# Nanobody design against a cupin type-2 domain protein

The target was a cupin type-2 domain-containing protein from the Terrabacteria group.

Target sequence: MAQINDVIDNPVTGERLTVLQTAQSSNGKEFAFELYARPHGAVAAEHIHPMQEEIFEVVKGTMRFSINGKQSDALAGEKVSVPPGTRHSWWNESNEELIAHVALRPALDSETFFETLFGLARDGKSNKQGLPNILQVAVLSSAYRNSMQLPLPAPALKILYGLAVFARLLGYRASYPKYSRSNTGQ

Starting nanobody, numbered sequentially: QVQLVESGGGSVQAGGSLRLSCAASGSLSSSDRVGWFRQAPGKEREGVAALSAGDGKPYYANSVKGRFTVSLDNAKNTVYLQMNSLKPEDTALYYCAASDGFEILSTLEGRYQYWGQGTQVTVSA

The two are predicted to dock like this:
Amino acid sequence: MAQINDVIDNPVTGERLTVLQTAQSSNGKEFAFELYARPHGAVAAEHIHPMQEEIFEVVKGTMRFSINGKQSDALAGEKVSVPPGTRHSWWNESNEELIAHVALRPALDSETFFETLFGLARDGKSNKQGLPNILQVAVLSSAYRNSMQLPLPAPALKILYGLAVFARLLGYRASYPKYSRSNTGQ
Amino acid sequence: QVQLVESGGGSVQAGGSLRLSCAASGSLSSSDRVGWFRQAPGKEREGVAALSAGDGKPYYANSVKGRFTVSLDNAKNTVYLQMNSLKPEDTALYYCAASDGFEILSTLEGRYQYWGQGTQVTVSA
Repeated sequence: MAQINDVIDNPVTGERLTVLQTAQSSNGKEFAFELYARPHGAVAAEHIHPMQEEIFEVVKGTMRFSINGKQSDALAGEKVSVPPGTRHSWWNESNEELIAHVALRPALDSETFFETLFGLARDGKSNKQGLPNILQVAVLSSAYRNSMQLPLPAPALKILYGLAVFARLLGYRASYPKYSRSNTGQ
Repeated sequence: QVQLVESGGGSVQAGGSLRLSCAASGSLSSSDRVGWFRQAPGKEREGVAALSAGDGKPYYANSVKGRFTVSLDNAKNTVYLQMNSLKPEDTALYYCAASDGFEILSTLEGRYQYWGQGTQVTVSA
């Protein structure tokens, strides 16, 4: 589980999250963090939060968005809300660093998803876009389907979720103790 | 086209409260954004709060967070700014502004196309 002030960085995408609120600290209401994204940095690929609103408050720099295919820019002093079930992506195309405060509401299991995905990137287990191999993606997509969904047709998602069963037999997991602390003591 | 008329300004002592109103002519749609701005003498106009007409969700500048509340009465086509715990630094001419068609709540005046005339708020020490 994440803790307030944890730093979760992704050297592949140039993102760094500094945790502001966790599922535990907010009583499930939000997972919130300060996002740093490097100049010309790679970015959140197109995705959907089926059960969460995602809120961005830009602190420094310019955040470029695509929301349901419509592109716009948010500047310091601006807030963008992405409703649940909405396809979106964002990136930092500028020569300056981007800093934003981001919240996912409710929190769900999003903190563990980011710990796992970014941990894999730190260990060299991701491609240039920050995605691990297809077996690992299948397990993540299946386990976190209520908080993070790839923008794929339902038949493709069903196939991916089926692949996750096979991938688990091969030892792929939705979380790893190396990246995520357990609160059970095991 | 939207016309905006502010009211509710006045004088109050520090620690007091005022409620500003922004009456919109014509309907505010769910895609509309309403912002409150203020300009103190000798200073640039700054954004104070913004609100989505669709879901009523607000955004506040740090200097007023926790003291000011923005809200919408759909039946009256009126946006309110409730100002509590007022300080002399809040003395300014207060404007409401409206914009359409954006997913963004903004404290940047350049995002807004329609503006009211302003209402004066004066806070004495």

All structures came from models, and all binding effects were predicted from them rather than measured.

## 1. E103Y/I104L/T107L

In the binder's CDR3, E103 grazed target K79–S81, I104 packed against target A74 and E78, and T107 hydrogen-bonded to the target's G77 backbone. Predicted affinity was essentially unchanged, so the starting design remained the current lead. Y103 gained packing on target I67 and P83, but L107 lost hold of G77, perhaps cancelling the benefit.

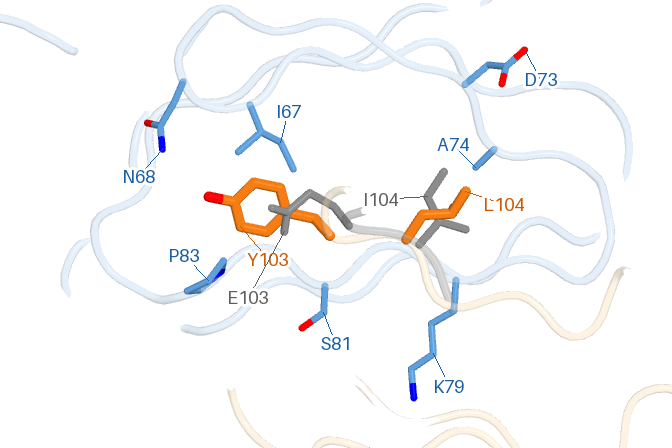
I104L and E103Y near target I67, A74, S81 and P83, with old side chains gray, new ones orange and target residues blue. Only one of the repeated predictions is pictured each time, with dashes for its possible hydrogen bonds; the text follows the consensus of the predictions, so the two can differ.

## 2. Y59L/G101Y/L105V

CDR2's Y59 lay against target E57 and G77–K79. In CDR3, G101 brushed target K70, and L105 paired backbones with target K79. The mutant was predicted to bind far worse and was dropped. No reliable pose emerged, though losing the broad tyrosine ring was one plausible cause.

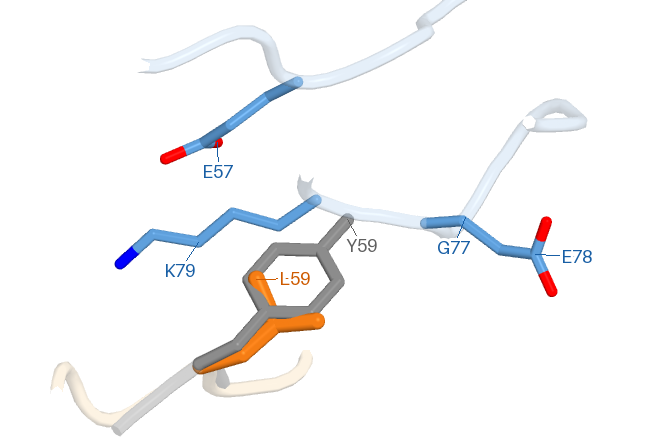
Y59L overlaid on the earlier pose, with target E57 and G77–K79.

## 3. E103Y/T107L

Binder E103 hardly reached the target, while T107 held the target's G77 backbone. This mutant was expected to be a stronger binder and became the current lead. Y103 packed on target I67 and P83 and paired backbones with S81, a surface that probably suited a ring better than a carboxylate. Neighbouring binder F102 gained packing too. Unlike in mutant 1, which differed only by I104L, L107 kept a backbone bond to G77.

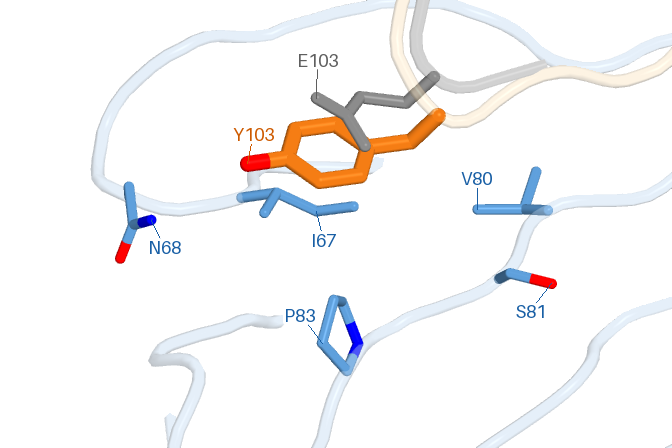
E103Y beside target I67, S81 and P83.

## 4. I104L/L105I

Binder I104 now packed on target F65 and E78, and L105 bonded to the target's K79 backbone. Predicted affinity was much lower, and the lead stood. The K79 bond survived, but binder L107 lost its G77 bond and Y59 lost some packing. Isoleucine branches close to the backbone, so I105 may have shifted the loop.

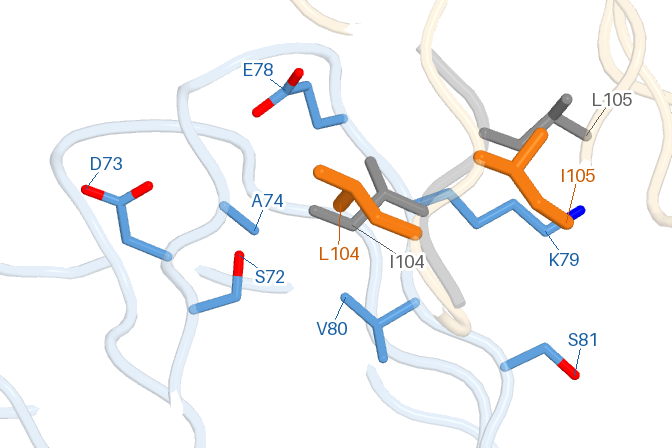
I104L and L105I near target A74 and E78–S81.

## 5. S99L/E109P

Neither S99 nor E109 in CDR3 touched the target consistently. The changes were predicted to strengthen binding, and both were carried forward. The new residues made no steady contacts either, so any effect was presumably indirect, such as proline stiffening the loop.

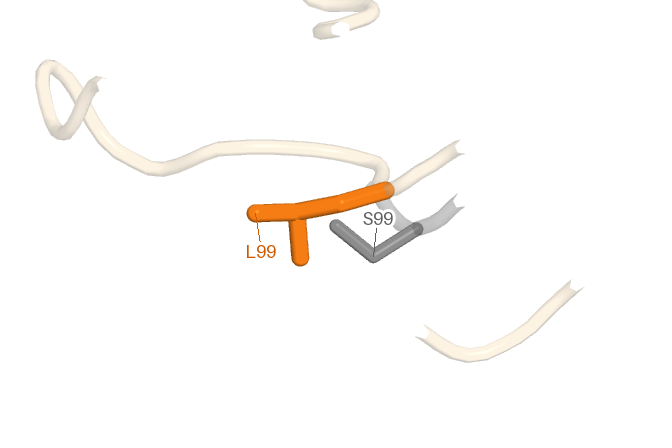
S99L, with no target residue close enough to show.

## 6. S106R/L108R/R111Y

All three CDR3 residues touched target E78: S106 by a hydrogen bond, L108 by packing and R111 by a salt bridge. By the model, the mutant was far less likely to bind, and it was discarded. It could not be placed reliably. The added arginines apparently could not replace the existing arrangement around this acidic side chain.

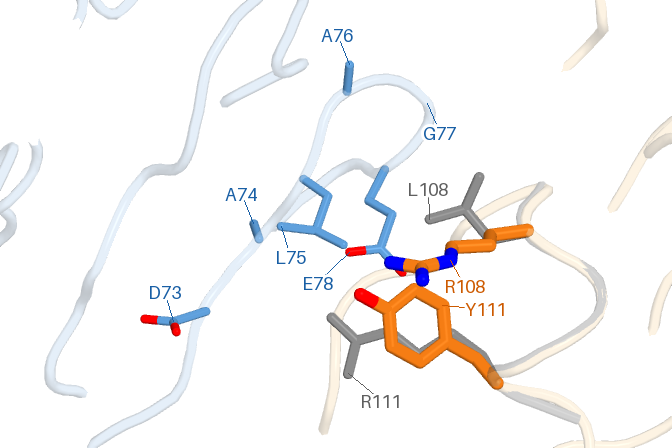
R111Y and L108R overlaid on the earlier pose, with target D73–E78.

## 7. I104L/L108V

Binder I104 rested on target F65 and E78, and L108 on target L75 and E78. The mutant was predicted to bind about as well as the current lead, which stayed. Both new residues packed only on E78, while binder R111 gained a salt bridge to target D73. The F65 and L75 contacts seemed dispensable.

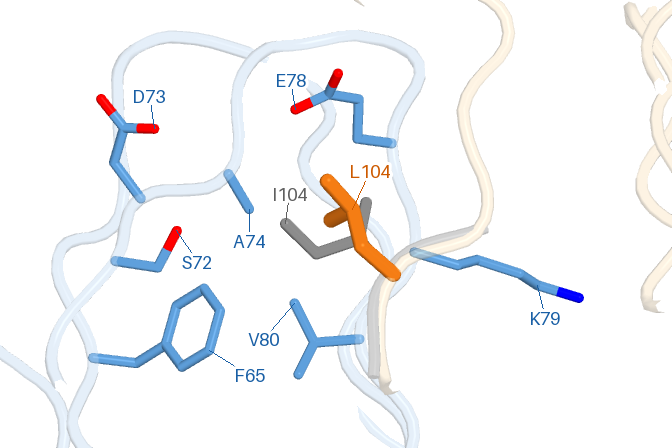
I104L near target F65, A74 and E78.

## 8. K57V/I104L/L105Y

CDR2's K57 formed a salt bridge with target E53, while binder I104 touched target F65 and E78, and L105 held the target's K79 backbone. The mutant was expected to be a far weaker binder and was not kept. The model found no dependable pose. Since I104L had been tolerated elsewhere, suspicion fell on the uncharged V57 or the bulky Y105.

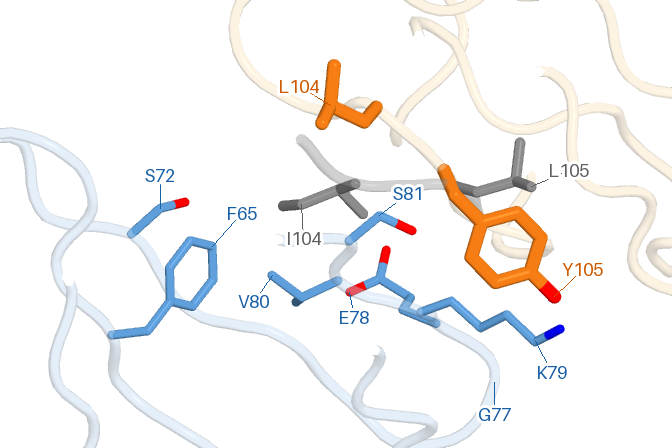
I104L and L105Y overlaid on the earlier pose, with target F65 and G77–S81.

## 9. K57H/Y59N

Binder K57 paired with target E53, and Y59 covered target G77–K79 and hydrogen-bonded to E57. These changes were predicted to weaken binding greatly, so the lead held. H57 still hydrogen-bonded to E53, but N59 reached only K79, and binder L107 lost its G77 bond. Asparagine was probably too small to replace the ring.

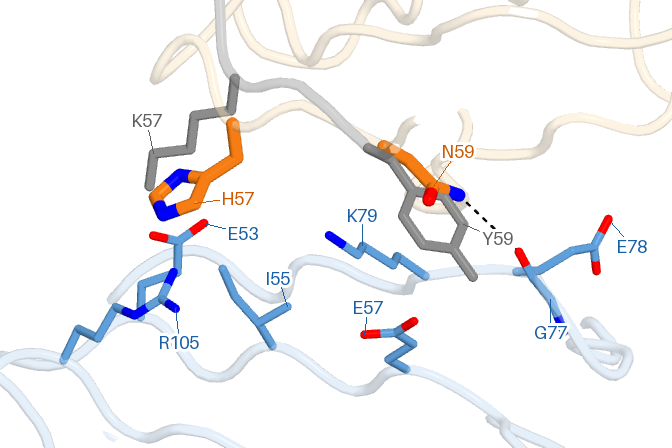
Y59N and K57H near target E53, I55, E57 and K79.

## 10. Y103K/L105R

Binder Y103 packed on target I67 and P83, and L105 paired backbones with target K79. Predicted affinity fell sharply, and the mutant was rejected. With no trustworthy pose, the cause was uncertain, but positive charges may have fitted poorly beside that nonpolar patch and the target's lysine.

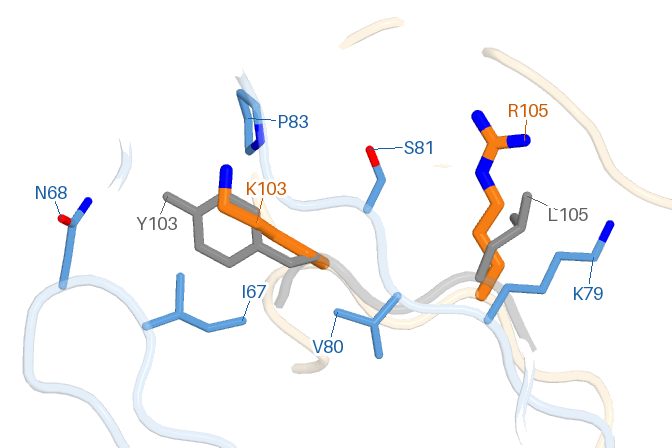
Y103K and L105R near target I67, K79 and P83.

## 11. K57D/P58T/I104L

In CDR2, K57 bridged to target E53 and P58 only skimmed target K79, while CDR3's I104 packed on target F65 and E78. The mutant was predicted to bind better and became the current lead. D57 sat near the like-charged E53 but formed a salt bridge with K79 and a hydrogen bond to target S81. T58 bonded to K79 through its backbone, and L104 packed on target A74 and E78. The tighter hold on K79 may have outweighed the repulsion.

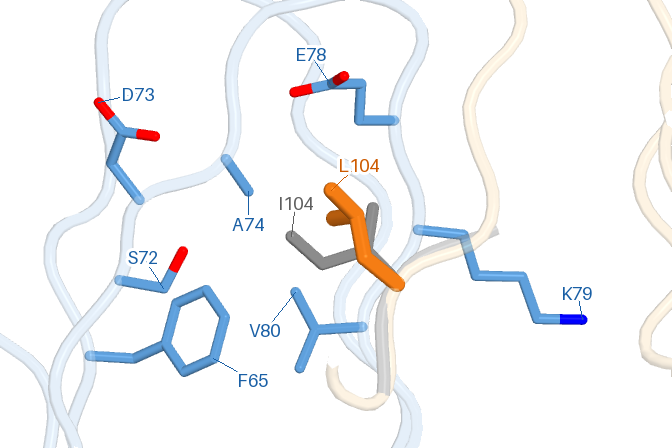
I104L near target F65, A74 and E78.

## 12. D100E/L108N

CDR3's D100 had no steady contact, and L108 packed on target L75 and E78. Predicted affinity stayed about level, and neither change was kept. E100 remained unengaged, while N108 hydrogen-bonded to target E78 and the A76 backbone, suggesting that this position accepted polar side chains too.

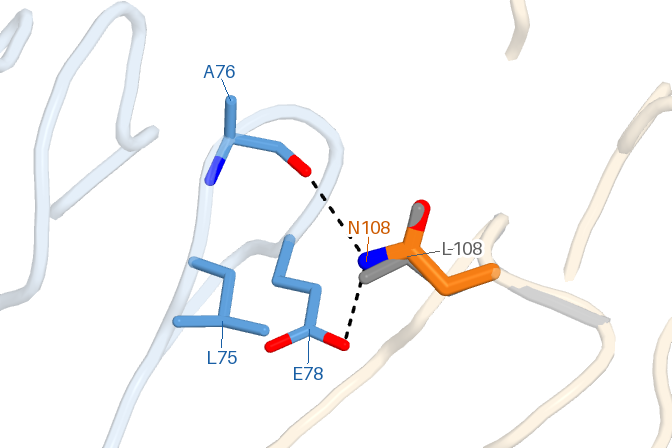
L108N beside target L75, A76 and E78.

## 13. T58I/S106T

Binder T58 bonded to target K79 through its backbone, and S106 hydrogen-bonded to target E78. The model rated this mutant much less likely to bind, and it was set aside. I58 lost the K79 bond, while T106 kept serine's contacts. So small a difference did not fully explain the drop.

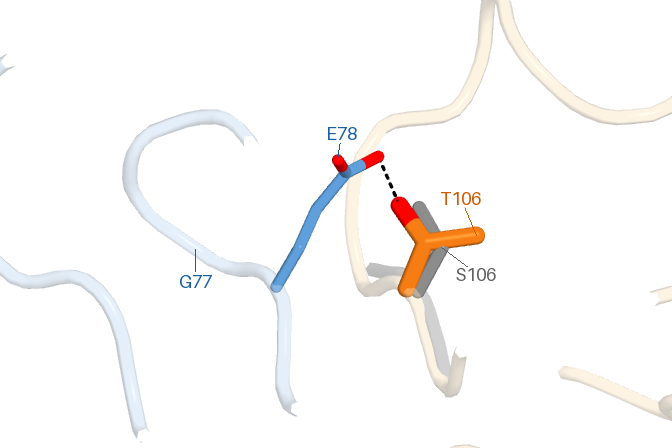
S106T beside target G77 and E78.

## 14. Y59W/L108F

Binder Y59 spanned target E57 and G77–K79, and L108 touched target L75 and E78. The pair was predicted to weaken binding severely, leaving the lead in place. No convincing pose was found. Either enlarged side chain might have crowded the target's strand.

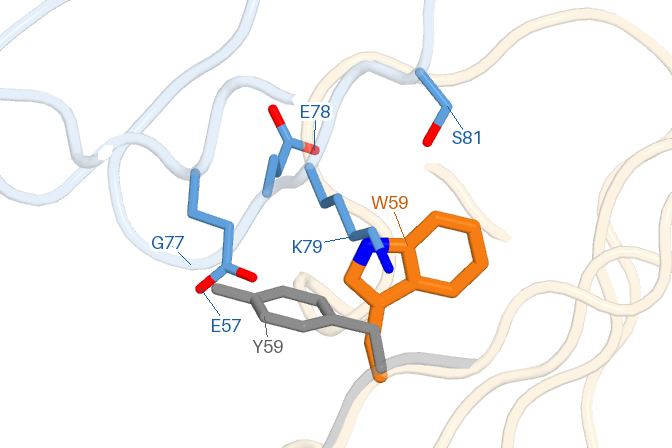
Y59W overlaid on the earlier pose, with target E57, G77–K79 and S81.

## 15. D32T/F102K/L108V

CDR1's D32 had no steady contact. In CDR3, F102 packed on target F65, I67, K70 and S72, and L108 on target L75 and E78. The mutant was expected to be a stronger binder and took over as the current lead. Neither T32 nor K102 engaged the target, and V108 touched only E78. Binder Y103 gained a hydrogen bond to target N68, but that had also appeared in unimproved mutants, so the contacts left the gain unexplained.

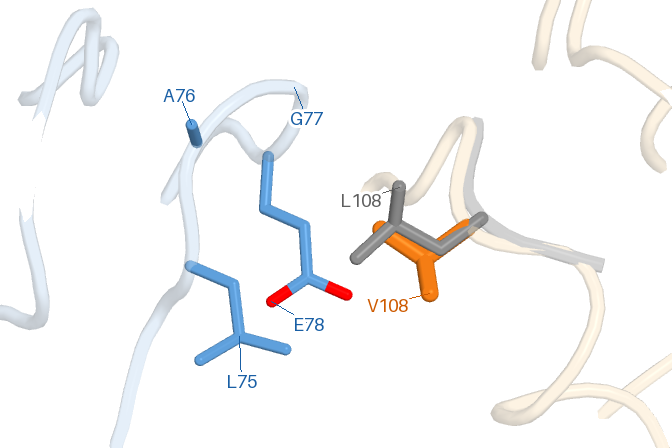
L108V near target L75–E78.

## 16. Y103H/V108R/G110D

Binder Y103 touched target I67, N68, S81 and P83, V108 packed on target E78, and G110 had no steady partner. The changes made little difference to predicted affinity and were not adopted. H103 lost the N68 bond but kept the packing and backbone pairing, suggesting that another ring could serve. R108 reached target L75, A76 and E78, while D110 stayed unengaged.

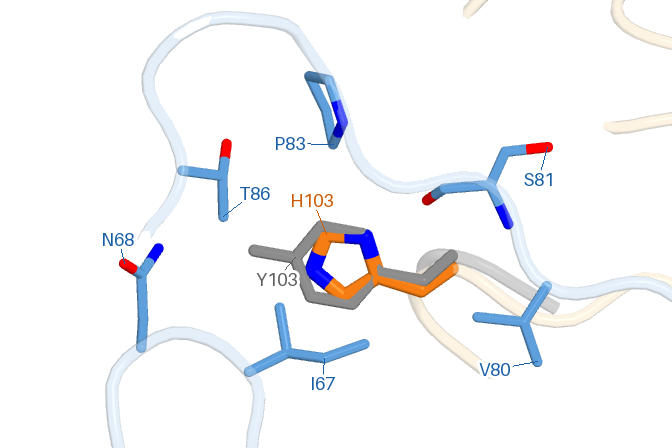
Y103H beside target I67, N68, S81 and P83.

## 17. D57S/T58P/L107I

Binder D57 held target K79 and S81, while the backbones of T58 and L107 bonded to target K79 and G77 respectively. The mutant was predicted to bind worse and was dropped. P58 and I107 preserved those backbone bonds, but S57 made no steady contact, making the lost salt bridge a likely cause.

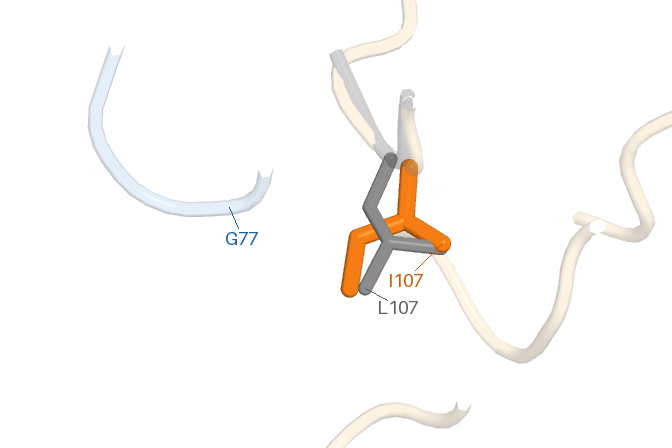
L107I beside target G77.

## Final design

Mutant 15 was the best overall and was predicted to bind far better than the start, with a confidently modelled interface. It carried D32T/K57D/P58T/S99L/F102K/E103Y/I104L/T107L/L108V/E109P.

Final sequence: QVQLVESGGGSVQAGGSLRLSCAASGSLSSSTRVGWFRQAPGKEREGVAALSAGDGDTYYANSVKGRFTVSLDNAKNTVYLQMNSLKPEDTALYYCAALDGKYLLSLVPGRYQYWGQGTQVTVSA

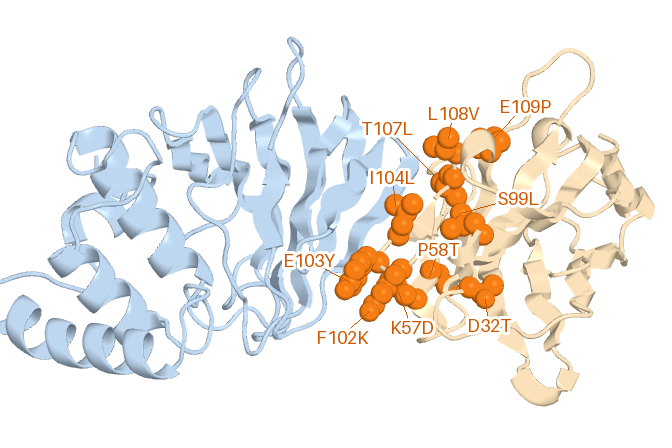
The final complex, with the target pale blue, the binder pale orange and changed side chains as orange spheres.

## What the target wants

The predictions favored a CDR3 lying along the target's G77–S81 strand, with binder positions 103, 105 and 107 pairing backbones with S81, K79 and G77. They also favored a ring at binder 103 over target I67 and P83, and binder S106 and R111 around target E78. In CDR2, the preferred combination was Y59 across the strand, with D57 and T58 holding target K79.

Binder 108 tolerated leucine, valine, asparagine or arginine, and 104 took leucine or isoleucine depending on context. Aromatic packing at binder 102 was dispensable.

The changes to avoid were replacements of binder Y59, L105 or S106, and probably R111. Every mutant that altered one was predicted to bind far worse, although each also carried other changes, so no single residue's role was isolated.